The target was a pyridoxamine 5'-phosphate oxidase N-terminal domain-containing protein from Chloroflexota.

Target sequence: MNETPLEQVRAFLEAQYTLTLATRGSHGEPQAADLYYVLLDGLKMGFISAGSSRHIANIRRDPRVACTVHAMATQWRDIHGVQIEGTCAPLTGWEGMRAWARYVARFPFVLRDAPLREALQGMQLYCITPHWVRWIDNGVELGYKVEFEL

Starting minibinder sequence: DDDDDDDEEESKRALKIAFSLFKYILKVKKLDSEFIDALIEIIEEFIKAVRGIPDEEIREFAIEILKLLIKALRRVKKEIEEEEEEEEE

Backbone model:
Amino acid sequence: MNETPLEQVRAFLEAQYTLTLATRGSHGEPQAADLYYVLLDGLKMGFISAGSSRHIANIRRDPRVACTVHAMATQWRDIHGVQIEGTCAPLTGWEGMRAWARYVARFPFVLRDAPLREALQGMQLYCITPHWVRWIDNGVELGYKVEFEL
Amino acid sequence: DDDDDDDEEESKRALKIAFSLFKYILKVKKLDSEFIDALIEIIEEFIKAVRGIPDEEIREFAIEILKLLIKALRRVKKEIEEEEEEEEE
Repeated sequence: MNETPLEQVRAFLEAQYTLTLATRGSHGEPQAADLYYVLLDGLKMGFISAGSSRHIANIRRDPRVACTVHAMATQWRDIHGVQIEGTCAPLTGWEGMRAWARYVARFPFVLRDAPLREALQGMQLYCITPHWVRWIDNGVELGYKVEFEL
Repeated sequence: DDDDDDDEEESKRALKIAFSLFKYILKVKKLDSEFIDALIEIIEEFIKAVRGIPDEEIREFAIEILKLLIKALRRVKKEIEEEEEEEEE
């Protein structure tokens, strides 16, 4: 393999569909939510959500977030995934337009099902901008990890 | 303040039209196979017009967006047709 860790993480994130987002509540308590996402430039990740959701309220108060993306593993040698720390904010402009297009191309069922199309009209795009990444891959060796900053 | 300004505004309008197509699809009450075919034909004609835009960055971006939308619509059409076959059994 002659891929860099950044290239390995990008390829992995392009192959996955959901992330788990961790946010802080108004009293500092942790909250987690599972979200469909699309990969953007610079390992940014776009997702849609209603502005009234609990994780968006948390982000509006404190934009610092963490998230994980992992592959299904039933054996320890198959454990691999990405841990990310960064910030989350609304996504607009050209990058927002690109994120919408990538999202519907990735998840065409949101266009197929009328209830989902209707729900999307009330939602907004958000972007996770990573500043720290950890790649974990037990396929290399037990506890293998690589960390880098962005 | 010459023809370059008019070209830039036309190019920005093309991007707004591409986004408006996405918003329009979200409001459609029934998205069946024939309607999808018509949408794809309209988008393909719009791509031809966009290829004439001189601003490379805007041209390439608009084409990227429109092609992703066509890809999504084709997948929706395929899924609709597969469901219809399964229901006939």

All structures and binding effects described here were computed rather than measured, and they may be mistaken.

## Variant 1: F22L and L68I

With F22L and L68I, the modelled interface deteriorated relative to the starting design, which remained the baseline. Phe22, on binder helix 1, had rested against the target's Trp100 and Val104, and Leu68, on binder helix 3, against target Ala101, Arg102 and Ala105. The variant could not be placed reliably, so its contacts were unknown. Losing the aromatic ring or moving a branch closer to the backbone may have spoiled the fit.

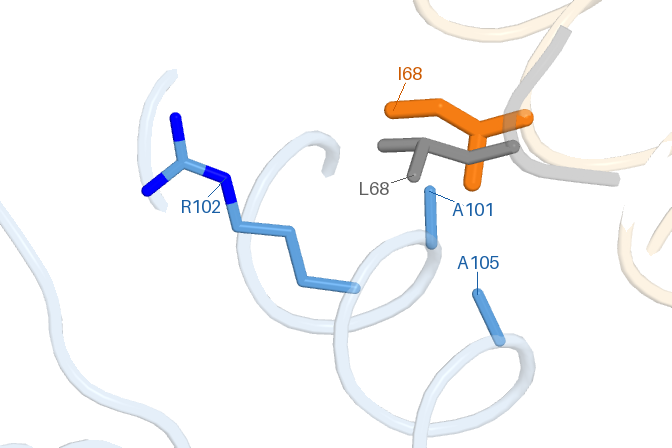
L68I beside target Ala101, Arg102 and Ala105, with the old side chain gray, the new one orange and target residues blue. Only one of the repeated predictions is pictured each time, with dashes for its possible hydrogen bonds; some don't hold up in repeat predictions, and the text doesn't count them.

## Variant 2: I65Q

I65Q alone was expected to hurt. The binder's Ile65, in helix 3, had packed against the target's Met97, Arg98 and Ala101, and with glutamine no dependable binding arrangement emerged. That patch probably suited a hydrocarbon side chain, since burying an amide is costly unless it finds hydrogen-bond partners.

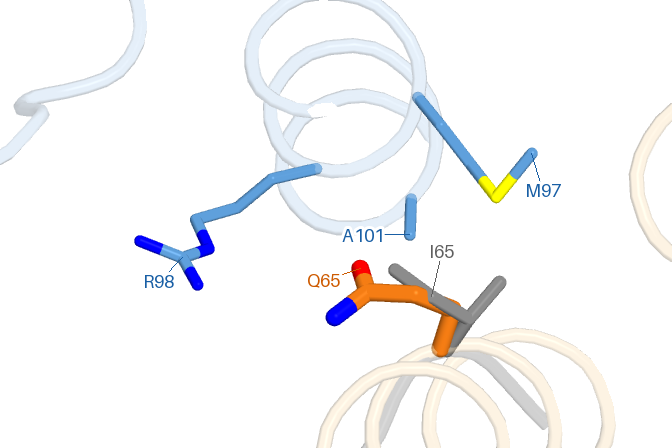
I65Q with target Met97, Arg98 and Ala101.

## Variant 3: K30L and E64I

The pair K30L and E64I was inferior by the score. Lys30, in a binder loop, had only grazed target Arg117, whereas Glu64 on helix 3 had formed salt bridges with target Arg98 and Arg102. The variant's position was uncertain. Loss of the acidic group seemed the likelier cause, although the substitutions were not separated.

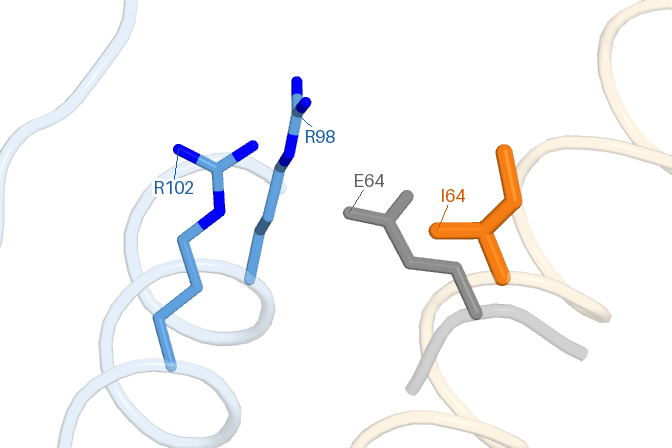
E64I near target Arg98 and Arg102.

## Variant 4: E57L, A72M and R75W

Combining E57L, A72M and R75W on binder helix 3 made the modelled interaction weaker. Glu57 had touched target Trp94, and Ala72 had sat against target Val104 and Ala105. Arg75 had leaned on target Pro108 and hydrogen-bonded to the backbone of Ala105. No trustworthy complex was obtained, so crowding by methionine and loss of that hydrogen bond remained only possibilities.

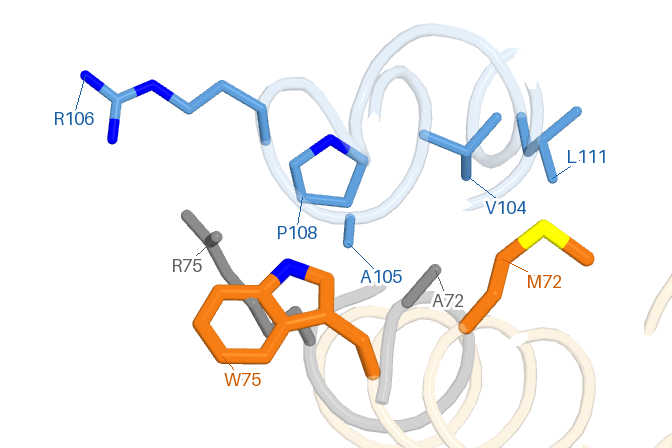
A72M and R75W among target Val104, Ala105, Arg106, Pro108 and Leu111.

## Variant 5: F19I and E57A

F19I together with E57A was expected to hurt. The binder's Phe19, on helix 1, had contacted target Met97, while its Glu57 had lain against target Trp94. Both replacements were smaller and may have left these hydrophobic residues less covered, but the model was too uncertain to show it.

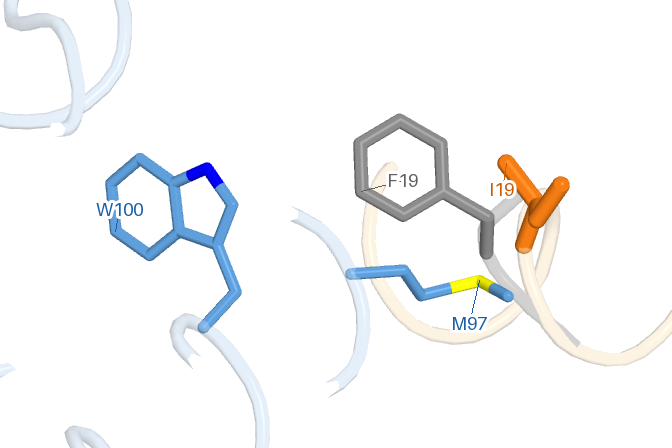
F19I next to target Met97 and Trp100.

## Variant 6: L26G

After L26G, the modelled interface deteriorated. Near the end of binder helix 1, Leu26 had packed against target Arg117 and Leu120 and made a backbone hydrogen bond to target Gln121. The variant had no convincing placement. Glycine offers no side chain for packing and tends to loosen helices, and either effect could have mattered.

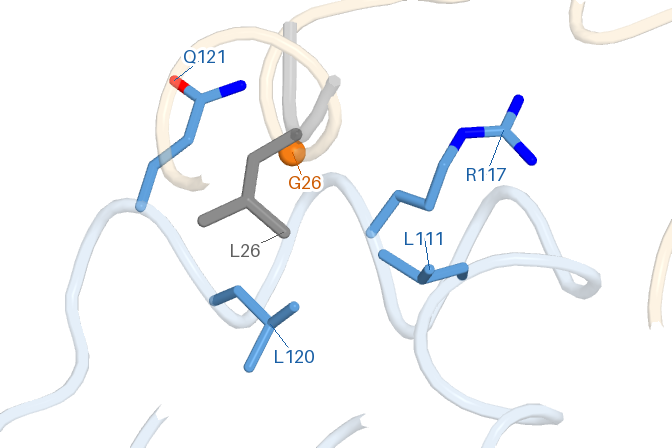
L26G with target Leu111, Arg117, Leu120 and Gln121.

## Variant 7: L68N

L68N improved the modelled interface, and this variant became the baseline. The binder's Asn68 met the same target residues as leucine had: Ala101, Arg102 and Ala105. Elsewhere, binder Ser11 gained a hydrogen bond to target Trp94, binder Ala14 came against that tryptophan, and binder Leu15 reached target Gly93. The binder's Phe61 lost contact with target Met97. A compact polar residue may have suited the neighboring arginine while letting helix 1 settle closer to Trp94.

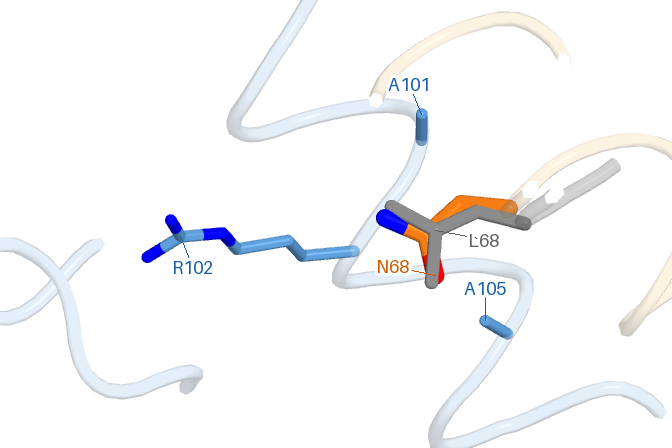
L68N beside target Ala101, Arg102 and Ala105.

## Variant 8: F22L, K27W and E79A

Adding F22L, K27W and E79A made the modelled interaction much weaker. In the new baseline, binder Phe22 had spanned target Met97, Trp100 and Val104, binder Lys27 had brushed target Gln121, and binder Glu79 had formed a salt bridge with target Arg112. The new contacts could not be trusted. F22L had now appeared in two unfavorable variants, which suggested a role for the ring without isolating it.

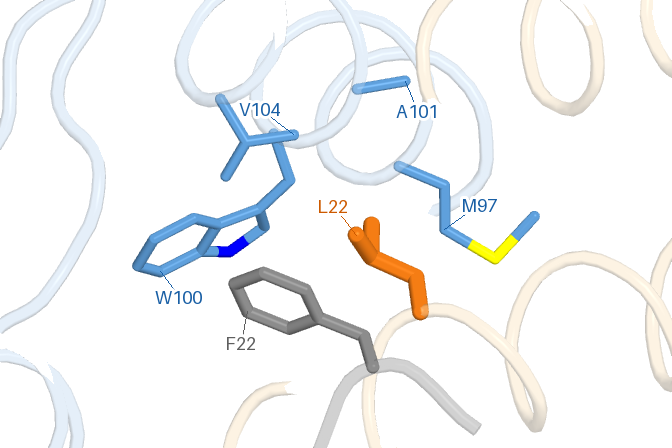
F22L among target Met97, Trp100, Ala101 and Val104.

## Variant 9: A62W

By the score, A62W was inferior to the baseline. At this site on binder helix 3, tryptophan contacted target Trp94 just as alanine had. Binder Ala18 gained packing against target Met97, but the binder's Ile25, Ile58 and Leu69 lost theirs against target Leu111, Trp94 and Ala101, respectively. Such scattered losses suggested that the bulky ring had shifted the binder.

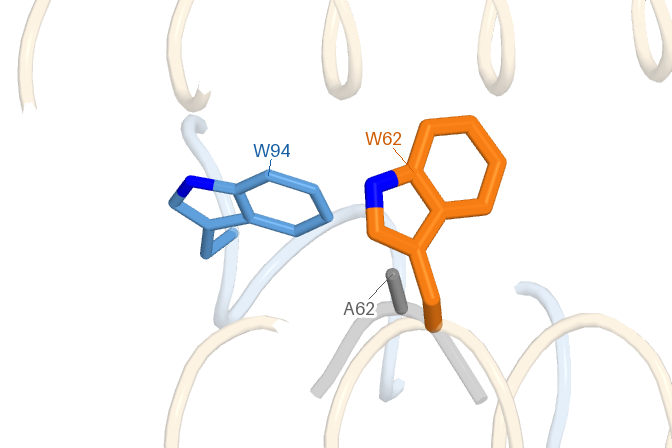
A62W against target Trp94.

## Variant 10: E64R, I65V and L69M

With E64R, I65V and L69M, the modelled interface deteriorated sharply. On binder helix 3, Glu64 had paired with target Arg98 and Arg102, Ile65 had contacted target Trp94, Met97, Arg98 and Ala101, and Leu69 had also touched Ala101. No reliable arrangement was found. Repulsion between arginines was a plausible cause, perhaps compounded by valine's shorter reach.

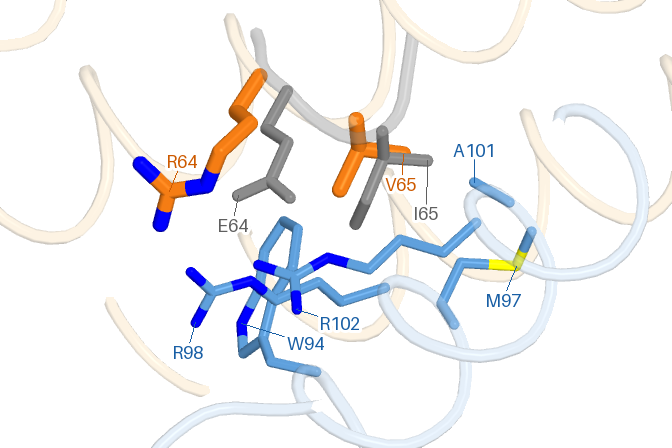
I65V and E64R, laid onto the earlier design's pose, with target Trp94, Met97, Arg98, Ala101 and Arg102.

## Variant 11: A14V, K27L and A62I

The combination of A14V, K27L and A62I was far inferior by the score. The binder's Ala14 and Ala62 had both touched target Trp94, from helices 1 and 3, while its Lys27 had scarcely reached target Gln121. Isoleucine at position 62 may have crowded the tryptophan, but with three substitutions and an unreliable model, none could be singled out.

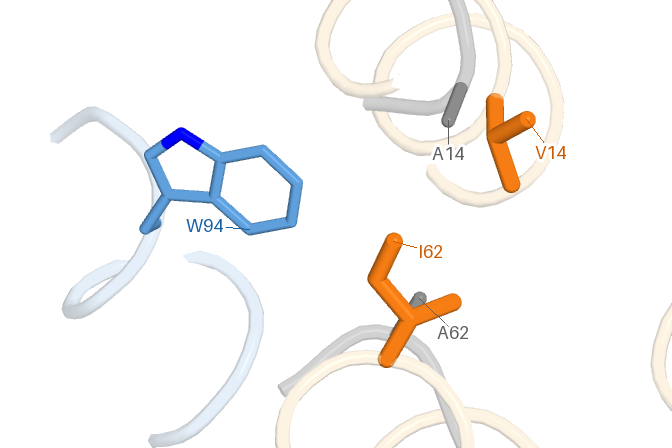
A62I and A14V around target Trp94.

## Variant 12: E64K

On its own, E64K was expected to hurt greatly. The binder's Glu64 had packed along target Arg98 and formed salt bridges with both Arg98 and Arg102, and the lysine variant could not be positioned with confidence. This isolated charge reversal agreed with the variants containing E64I and E64R, supporting the inference that the target's arginines favored an acidic partner.

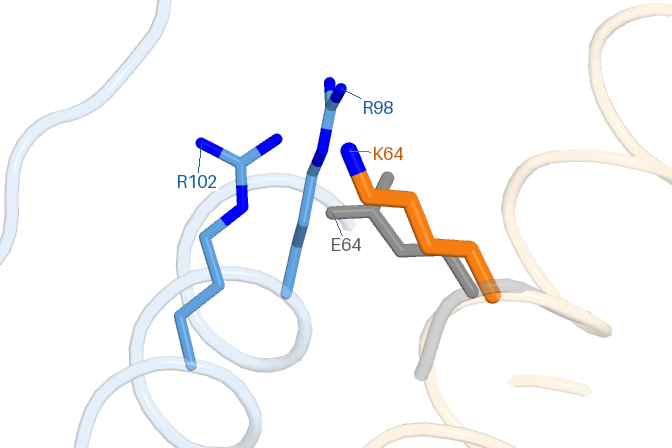
E64K, laid onto the earlier design's pose, with target Arg98 and Arg102.

## Variant 13: A14K and I58L

When A14K and I58L were introduced, the modelled interaction got weaker. Both original binder residues had rested on target Trp94, and where their replacements sat was unclear. A long, charged lysine might have fitted poorly there, or leucine might have failed to reproduce isoleucine's shape.

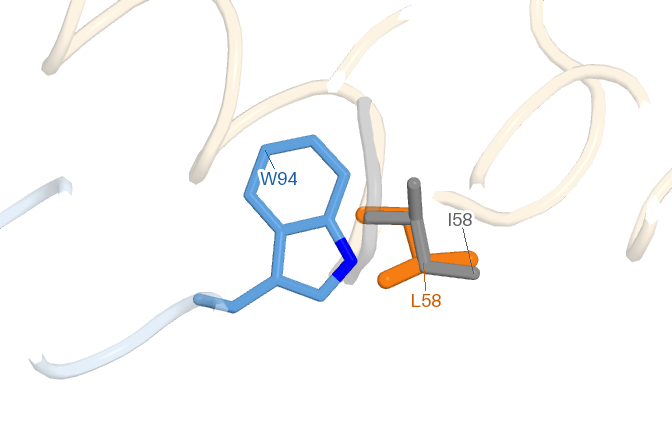
I58L near target Trp94.

## Variant 14: L15R, F22T and R75H

L15R, F22T and R75H gave a design that was inferior by the score. Binder Leu15 had covered target Gly93, Trp94 and Met97, and binder Phe22 had continued that packing across Met97, Trp100 and Val104. Binder Arg75 had hydrogen-bonded to the target backbone at Ala105. The complex was poorly defined, but polar replacements on helix 1 probably matched the hydrophobic surface less well, and histidine may have been too short for the hydrogen bond.

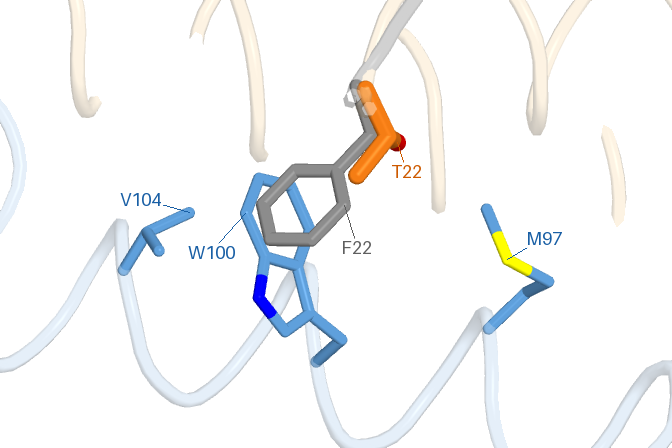
F22T with target Met97, Trp100 and Val104.

## Variant 15: K27S and F61N

With K27S and F61N, the modelled interaction got much stronger, and both joined L68N in the baseline. Binder Ser27, like the lysine before it, only skimmed target Gln121. On binder helix 3, Phe61 had packed against target Trp94 and Arg98, while Asn61 kept only the packing on Trp94. These contacts did not explain so large a gain. An amide may have been a better neighbor for the arginine, but neither substitution was tested alone.

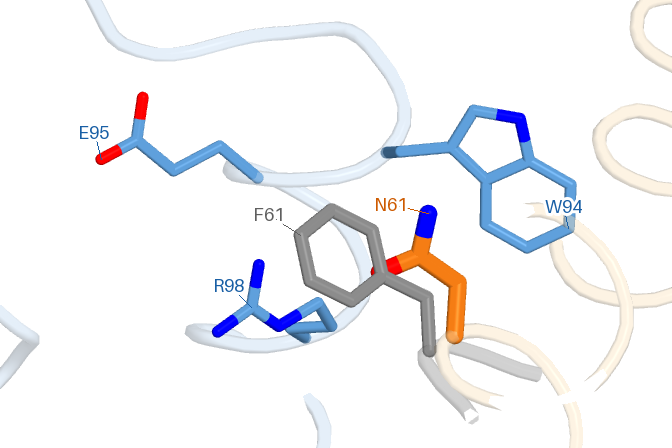
F61N beside target Trp94, Glu95 and Arg98.

## Variant 16: I58N and A62V

I58N with A62V was expected to hurt. Both binder positions went from marginal contact with target Trp94 to packing against it, and binder Ile25 gained a backbone hydrogen bond to target Arg117. However, binder Ser11 exchanged its hydrogen bond to Trp94 for simple packing, and the binder's Ala14 and Leu15 lost contact with target Trp94 and Gly93, respectively. Closer contact from helix 3 appeared to come at the expense of helix 1.

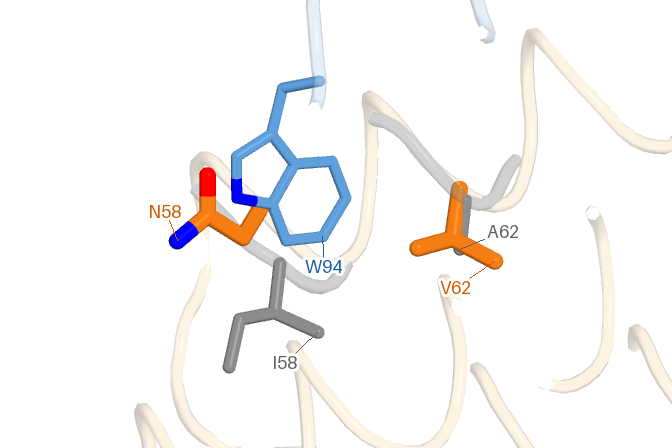
I58N and A62V next to target Trp94.

## Variant 17: A14V, A18V and A38R

After A14V, A18V and A38R, the modelled interface improved, and all three were carried forward. Binder Val14 kept alanine's contact with target Trp94, and binder Val18 still only grazed target Met97. Position 38, on binder helix 2, had no consistent target contact before or after. The valines may have filled space more snugly, though the contacts gave no clear explanation. A14V, also present in variant 11, was at least tolerated in this setting.

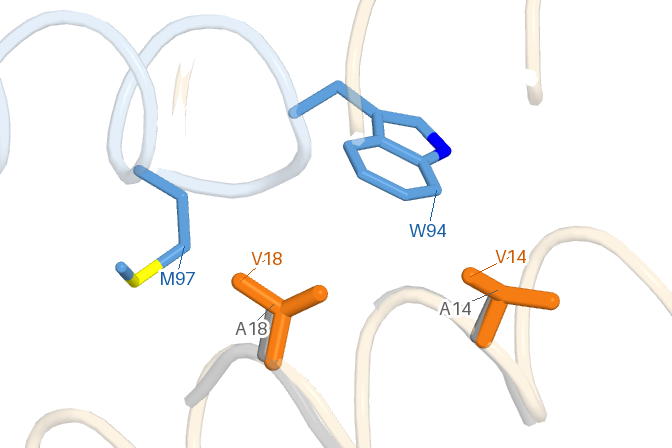
A14V and A18V with target Trp94 and Met97.

## Variant 18: A62G and I65A

A62G and I65A made the modelled interaction far weaker and were not kept. Binder Gly62 hardly reached target Trp94, which alanine had packed against. Binder Ala65 retained target Met97 but lost isoleucine's contacts with Trp94, Arg98 and Ala101. The binder's Glu64, Leu69 and Lys71 also lost packing on target Arg98, Ala101 and Ala105, respectively. New packing of binder Val18 on target Met97 and a salt bridge from binder Glu79 to target Arg112 did not compensate, probably because the interface's center had been hollowed out.

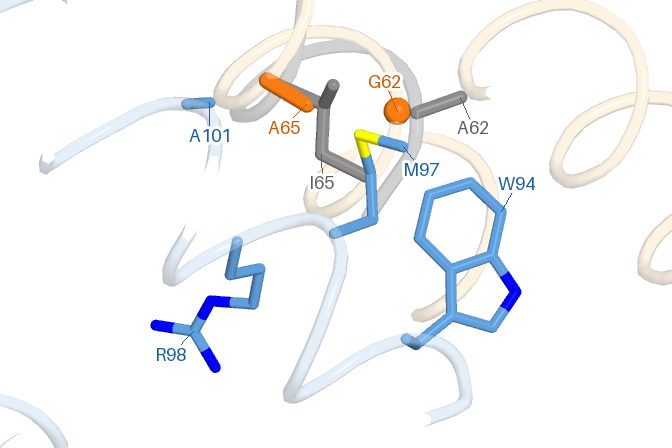
I65A and A62G among target Trp94, Met97, Arg98 and Ala101.

## The final design and the target's preferences

Variant 17 was the best design, far superior to the start by the score, with a confidently predicted interface. It carried A14V, A18V, K27S, A38R, F61N and L68N.

Final sequence: DDDDDDDEEESKRVLKIVFSLFKYILSVKKLDSEFIDRLIEIIEEFIKAVRGIPDEEIRENAIEILKNLIKALRRVKKEIEEEEEEEEE

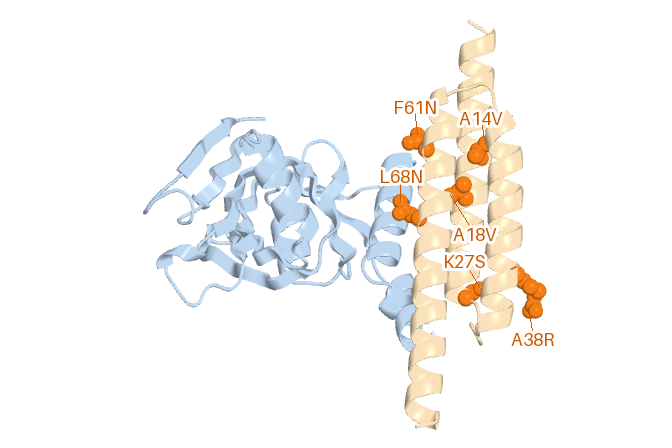
The whole final complex, with the target pale blue, the binder pale orange and side chains that differ from the start as orange spheres.

The predictions favored a hydrophobic center, with the binder's Val14, Leu15, Phe19, Phe22, Ile65 and Leu69 covering the target's Trp94, Met97, Trp100, Ala101 and Val104. Binder Leu26 extended this packing to target Arg117, Leu120 and Gln121. Alanine seemed the best size at binder position 62, since every variant that enlarged or removed its side chain fared worse.

Around that center, the predictions favored polar partners. The binder's acidic Glu64 faced target Arg98 and Arg102, and its Glu83, which was never varied, paired with target Arg112. Binder Ser11 hydrogen-bonded to target Trp94, and binder Arg75 to the target backbone at Ala105. Asparagine was preferred to leucine at binder position 68. Binder Asn61 hydrogen-bonded to target Arg98 in the final model, although its benefit was never separated from that of Ser27.

The clearest things to avoid, judging by the predictions for single substitutions, were a positive charge at binder position 64, a polar side chain at 65, glycine at 26 and a bulky ring at 62. Combined substitutions argued more tentatively against shrinking the binder's Ile65 or giving up the aromatic ring of its Phe22.